Mutating a Minibinder Against a Bacterial Glutaredoxin

The target is a glutaredoxin from Pseudomonadota.

Target sequence: MSTAKVEIYTKAYCGYCFMAKRLLDKKGVEYTEYDITLGGPKRDEMLARKPDAMTVPQIFIDDAPVGGSDNLSALDREGKLDTLLGL

Starting minibinder sequence: SEVEELYDENFREDFIKQLRAFYAEVRLRSSDPRALRRLRRRLRRLIRAIRRASRRAVIRAFRLYMRMTREMEPTVEAMEAMVRALRRILESQ

In silico complex, binder last:
Amino acid sequence: MSTAKVEIYTKAYCGYCFMAKRLLDKKGVEYTEYDITLGGPKRDEMLARKPDAMTVPQIFIDDAPVGGSDNLSALDREGKLDTLLGL
Amino acid sequence: SEVEELYDENFREDFIKQLRAFYAEVRLRSSDPRALRRLRRRLRRLIRAIRRASRRAVIRAFRLYMRMTREMEPTVEAMEAMVRALRRILESQ
């Protein structure tokens, strides 16, 4: 169980998305990015997975919703993110 | 800070890409070519300010950018307000 499945929904002009991706890059994990700037099927998918999502980014680790950039950062400060990422 | 921890040599140019993407969205939603030209000129001045400002000022400006763009509609008025606020930070140091 070495590598978690990481997905992130983003927009092109999103500072929090930028920060979340830089944190994941610093951890050295691969992730799949879905750009929903123009809406479309991936935005519908995001809302199906987390109906209360109001903003980007929305991050999923092993299909579990983590939430946004603040939530990802909080997990890291709490020392929990590495375990979730399989590191 | 977390922004400072993730700051590297590419940070300024990545921030500039974010601002250009925001302008692109404003352009898609506006039919006022004079306002768009003014905004483009103001954006160019902001970009120069980002490249010349101290690291600390750039980090502070980016933190404001993060907060303002979280729920902001990409309108001319919104971007003009954002550009003014970011320049104030970048030029106050």

All structures and binding changes described here are computer predictions, not laboratory measurements.

The first variant, M66Y, underperforms the starting design in silico. In the binder's fourth helix, Met66 lies against the target's Gly15, Tyr16 and Met19, and tyrosine fails to reach Met19. The binder's Phe62 and Tyr65 also leave Gly15, while its Glu2 trades a salt bridge with target Arg77 for contact with Met19. A rigid ring may fit this spot less comfortably than flexible methionine. The starting design remains the current lead.

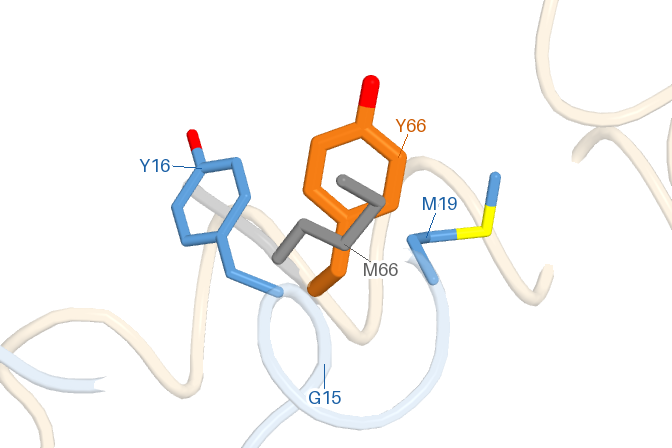
M66Y beside the target's Gly15, Tyr16 and Met19, with the old side chain in gray, the new one in orange and target residues in blue. Throughout, dashed lines are the polar contacts of just the one model drawn; a bond that most other predictions lack is treated as absent in the text.

With E2P, L6F and F62A together, predicted affinity falls sharply. Originally, the binder's Glu2 pairs with target Arg77, its Leu6 touches Met19, Arg22, Leu23 and Lys26, and its Phe62 covers Gly15, Phe18 and Met19. The variant cannot be placed reliably on the target, so its contacts are unknown and no single mutation can be blamed.

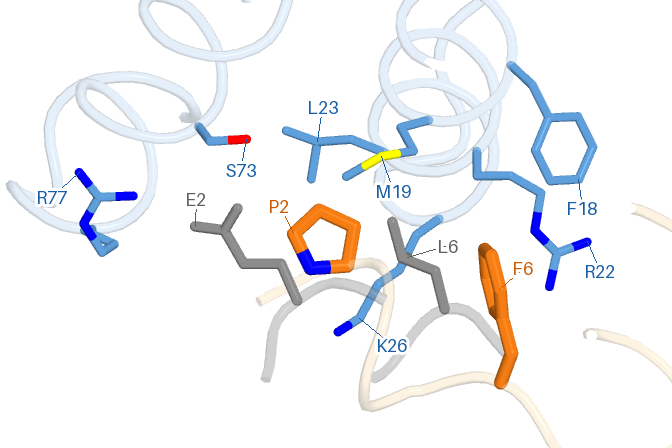
L6F and E2P near the target's Phe18, Met19, Arg22, Leu23, Lys26, Ser73 and Arg77.

Q18M, in the second helix, is predicted to improve binding greatly. The binder's Gln18 touches target Tyr13 and hydrogen-bonds to the backbone of Ala12, Cys14 and Gly15. Methionine gives up those bonds but lies against both Tyr13 and Phe18 of the target. The binder's Tyr65 also gains Tyr13, although its Leu6 loses Leu23. Burying a polar amide costs its interactions with water, so a nonpolar chain reaching both rings is plausibly the better bargain. This variant becomes the current lead.

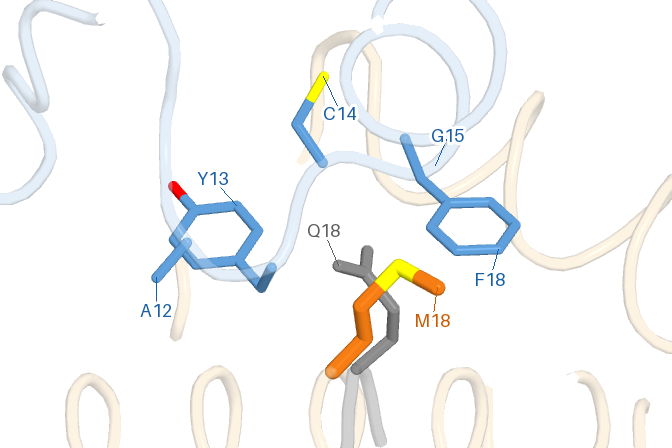
Q18M among the target's Ala12, Tyr13, Cys14, Gly15 and Phe18.

Adding D8E, E25A and R70H yields a variant that outperforms the current lead in silico. In the binder's loop, the longer Glu8 keeps the salt bridge with target Arg22 and also rests against that side chain. Ala25 retains target Tyr13 but loses Thr37. His70 gives up a salt bridge with the target's Asp70, keeps Tyr16 and adds Thr55, while the binder's Leu28 now reaches Leu38. Closer packing may outweigh the lost charge pair, but the credit cannot be divided. All three mutations join Q18M in the current lead.

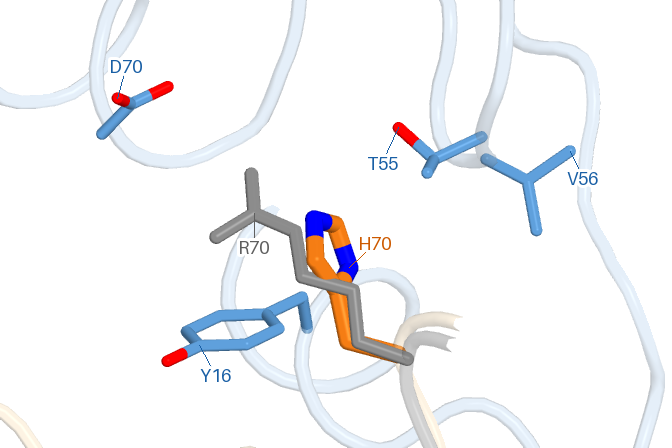
R70H with the target's Tyr16, Thr55, Val56 and Asp70.

Y65R is predicted to impair binding severely. The binder's Tyr65, in the fourth helix, hydrogen-bonds to the backbone of target Tyr13 and fits against Tyr13 and Gly15. Arginine preserves the bond but loses the packing, and binder Leu28 slips off Leu38. The hydrogen bond alone is evidently insufficient, and the uncharged ring probably supplies much of this position's value.

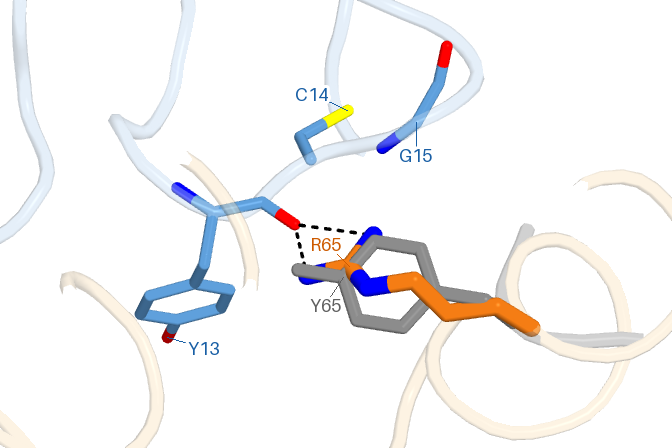
Y65R next to the target's Tyr13, Cys14 and Gly15.

Combining M18L, F62L and M66Y leaves predicted binding greatly reduced. On the binder, Leu18 touches the same target rings as methionine, and Tyr66 keeps the old contacts while adding a hydrogen bond to the Gly15 backbone. Leu62, however, holds none of phenylalanine's contacts, and binder Val3 and Phe11 lose the target's Met19 and Phe18, respectively. Position 62 is a reasonable suspect, although M66Y has already underperformed alone in silico.

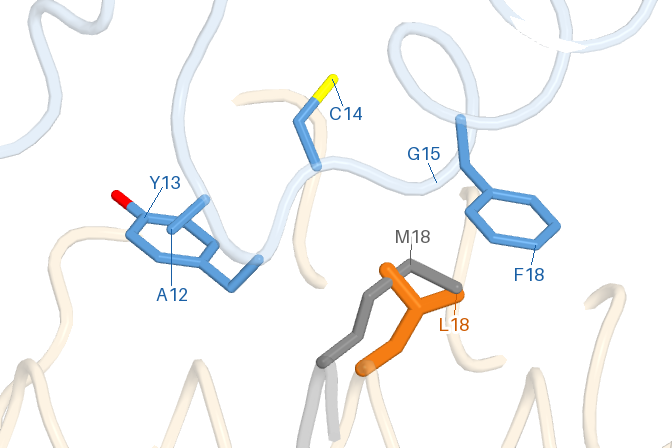
M18L among the target's Ala12, Tyr13, Cys14, Gly15 and Phe18.

For F22M, predicted binding is essentially unchanged. Either side chain at this second-helix position leans on target Tyr13, and the binder's Thr69 gains a hydrogen bond to the Gly15 backbone. A nonpolar neighbor seems sufficient here, aromatic or not. The current lead keeps Phe22.

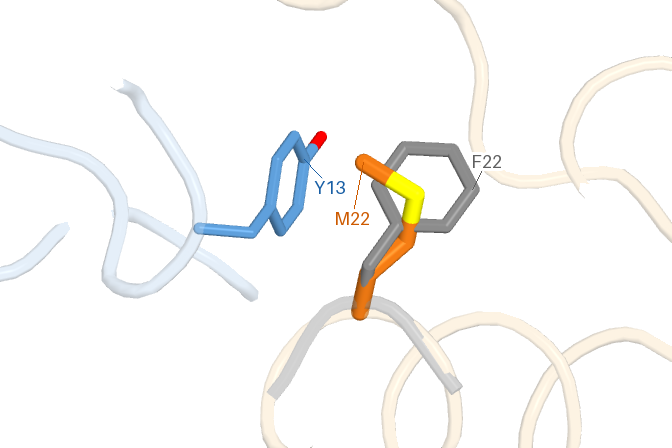
F22M beside the target's Tyr13.

When A25F, F62I and P74Y are introduced, predicted affinity falls steeply. The binder's Phe25 extends beyond target Tyr13 to Thr37 and Leu38, and Tyr74, in a loop, adds a hydrogen bond to the Tyr13 that proline already touched. Yet Ile62 has no lasting contact, and binder Leu28 and Glu71 lose the target's Leu38 and Thr55. Gains around the edge may be unable to replace the central ring at 62, though the mutations are not separated here.

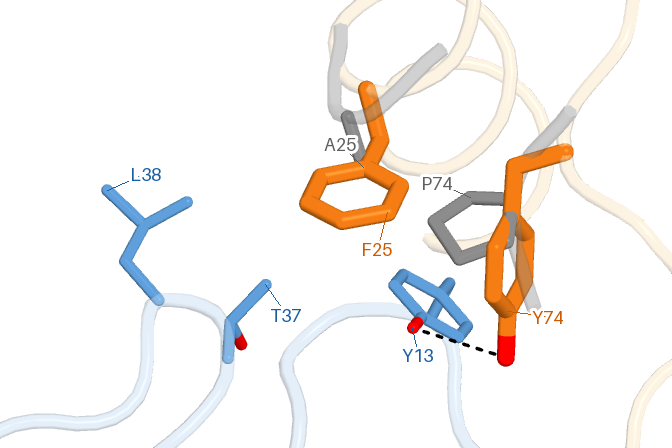
A25F and P74Y near the target's Tyr13, Thr37 and Leu38.

L6Y performs about as well as the current lead in silico. In the binder's first helix, Leu6 touches target Met19 and Arg22, and tyrosine reaches further to Leu23 and Lys26. The wider footprint brings no clear predicted benefit, perhaps because this rim is exposed to solvent. Leu6 stays.

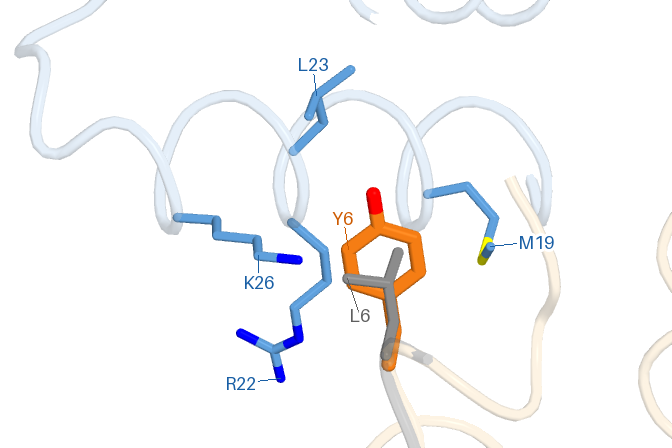
L6Y with the target's Met19, Arg22, Leu23 and Lys26.

The combination of L6M, F11M and A21M underperforms by a wide margin in silico. The binder's Met6 only grazes target Arg22 and misses Met19, while Met11 loses the hold phenylalanine had on target Phe18. Met21 touches Ala12 and Tyr13 just as alanine did. With binder Val3 also leaving Met19 and Phe62 leaving Gly15, the likely problem is looser packing along the target's helix.

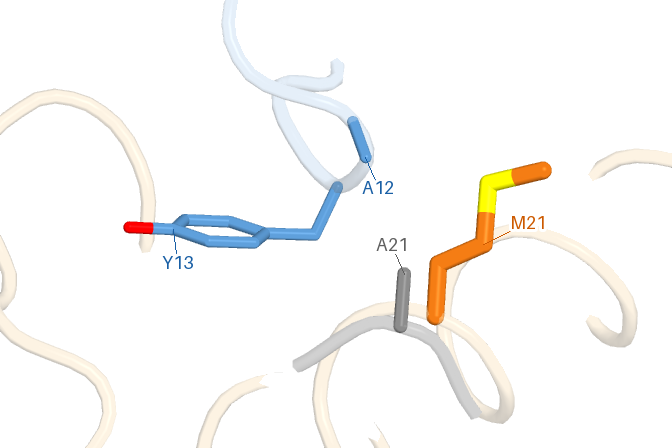
A21M beside the target's Ala12 and Tyr13.

E8F, F11R and H70V together are predicted to impair binding substantially. The binder's Phe8 cannot form the salt bridge with target Arg22 and finds no stable substitute. Arg11 still touches target Phe18, and Val70 keeps Tyr16 and Thr55, but binder Val3 and Leu6 lose Met19 and Arg22, respectively. Replacing an acid and adding a positive charge near the target's arginine is a plausible cause.

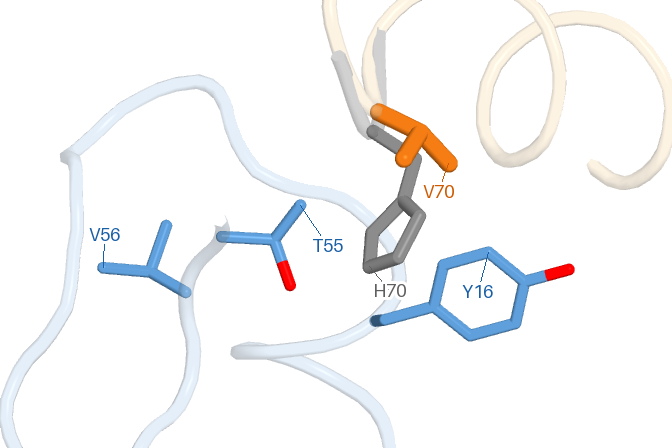
H70V with the target's Tyr16, Thr55 and Val56.

Predicted affinity falls with E2F, L6Y and H70Q. The binder's Phe2 exchanges glutamate's hydrogen bond to target Ser73 and salt bridge with Arg77 for contact with Met19. Tyr6 again extends to Leu23 and Lys26, and Gln70 retains Tyr16 and Thr55, but binder Met66 loses Met19 and Glu71 loses Thr55. Because L6Y alone is neutral in the predictions, suspicion rests on the other mutations or their combination.

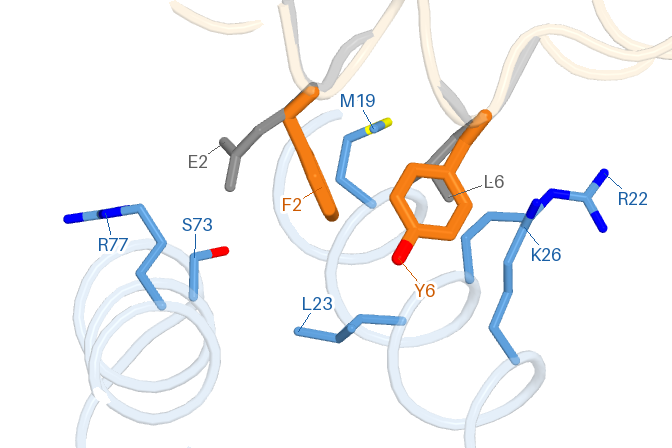
L6Y and E2F near the target's Met19, Arg22, Leu23, Lys26, Ser73 and Arg77.

A25M makes no clear difference to predicted binding. The binder's methionine keeps target Tyr13 and adds Thr37 and Leu38, while its Leu28 loses Leu38. One second-helix residue may simply be taking over from another, and the current lead retains alanine.

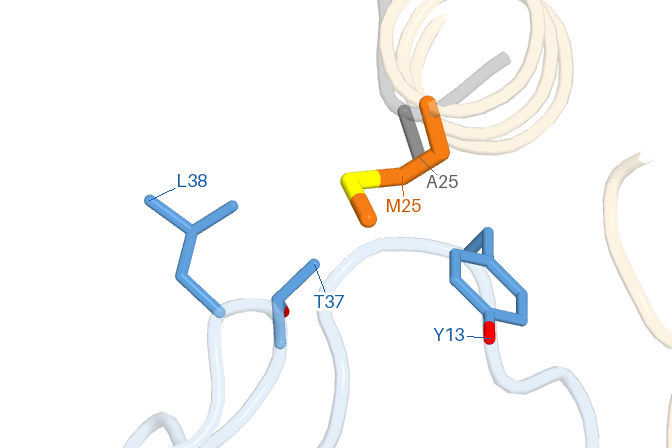
A25M beside the target's Tyr13, Thr37 and Leu38.

With A21L, F62Y and H70D, predicted binding is strongly reduced. The binder's Tyr62 preserves the ring's contacts and adds a hydrogen bond to the backbone of target Gly15. However, binder Leu21 and Tyr65 lose their packing against Tyr13, Asp70 and Glu71 lose Thr55, and Leu28 loses Leu38. Leucine may crowd the target's loop, and aspartate may be repelled by the target's own Asp70. The added hydroxyl at 62 could also be costly to bury.

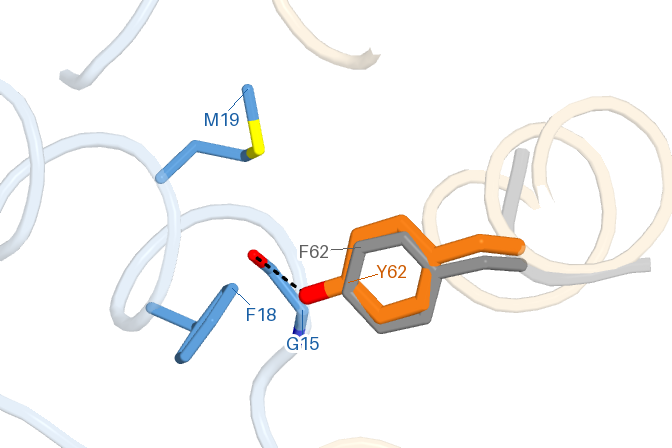
F62Y with the target's Gly15, Phe18 and Met19.

M18P causes a large drop in predicted affinity. Proline keeps contact with target Tyr13 but cannot reach target Phe18. It also lacks the backbone NH that a helix needs, so both shorter reach and distortion of the binder's second helix could contribute.

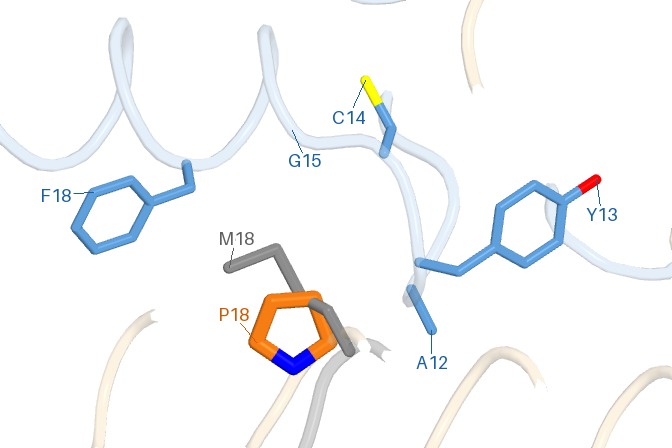
M18P among the target's Ala12, Tyr13, Cys14, Gly15 and Phe18.

After E2Q, predicted binding is about the same. The binder's Glu2 bonds to target Ser73 and Arg77, whereas neutral glutamine merely brushes these and Met19. Binder Leu28 also loses Leu38. An exposed salt bridge at the tip of a helix competes with water, which may explain why it matters so little. The current lead is unchanged.

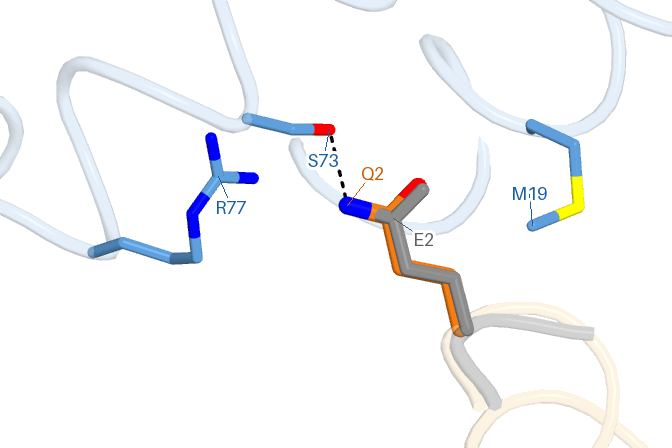
E2Q near the target's Met19, Ser73 and Arg77.

A variant carrying A21W, L28I and Y65W underperforms in silico. The binder's Trp21 touches target Ala12 but loses Tyr13, and Ile28 scarcely reaches Leu38. Trp65 keeps its backbone hydrogen bond and packing with Tyr13 but loses Gly15. The larger rings may fit this loop poorly, although neither is tested alone.

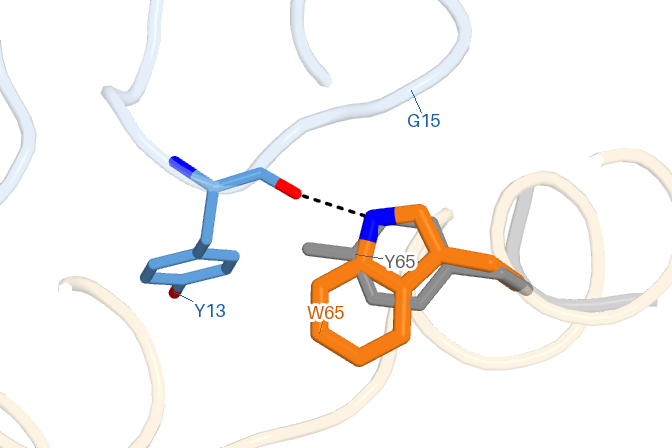
Y65W beside the target's Tyr13 and Gly15.

F11W leaves predicted affinity roughly level. At the start of the binder's second helix, tryptophan spreads from target Phe18 onto Met19 and Arg22. Binder Leu6 loses those same residues, Leu28 loses Leu38, and Glu2 picks up Met19. The larger ring appears mostly to redistribute contact, and Phe11 is kept.

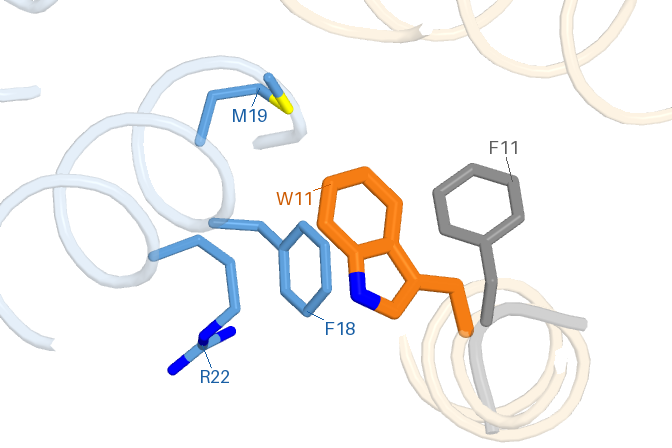
F11W with the target's Phe18, Met19 and Arg22.

F62N is predicted to impair binding markedly. Small, polar asparagine maintains none of the ring's contacts with target Gly15, Phe18 and Met19. The binder's Met18 gains Gly15, but its Leu6 loses Met19 and Arg22 and its Phe11 loses target Phe18. This isolated mutation suggests that Phe62 both covers the hydrophobic patch and steadies its neighbors, consistent with the large predicted losses in every variant that replaces it.

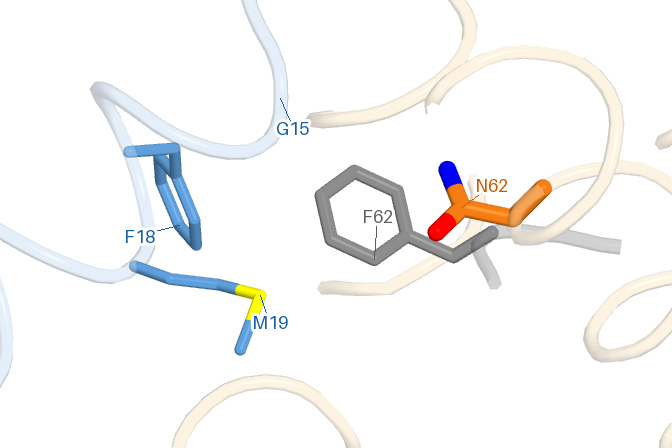
F62N with the target's Gly15, Phe18 and Met19.

The best design overall carries D8E, Q18M, E25A and R70H. It far outperforms the starting design in silico, and its interface is predicted with confidence.

Final sequence: SEVEELYEENFREDFIKMLRAFYAAVRLRSSDPRALRRLRRRLRRLIRAIRRASRRAVIRAFRLYMRMTHEMEPTVEAMEAMVRALRRILESQ

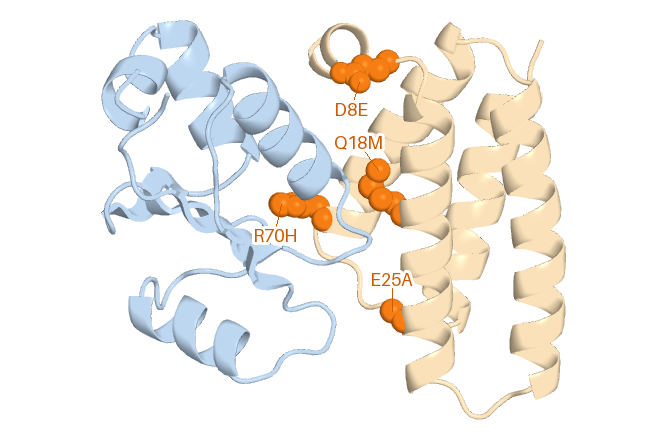
The final complex, with the target in pale blue, the binder in pale orange and side chains that differ from the start as orange spheres.

The predictions favor a binder that covers the target's Tyr13, Gly15, Tyr16, Phe18 and Met19 with closely fitting, largely nonpolar side chains. Single mutations give the clearest support to binder Met18 reaching both Tyr13 and Phe18, Phe62 over the hydrophobic patch, and Tyr65 combining packing with a backbone hydrogen bond. Methionine is preferred to tyrosine at 66. On evidence from combined mutations only, the predictions also favor an acid at binder position 8 facing Arg22, an aromatic ring at 11, a small residue at 21 and histidine at 70.

The binder tolerates glutamine at 2, tyrosine at 6, tryptophan at 11 and methionine at 22 or 25, without a clear predicted gain. The predictions argue against removing the ring at 62, putting arginine at 65 or proline at 18, and giving up central packing for extra contacts at the rim.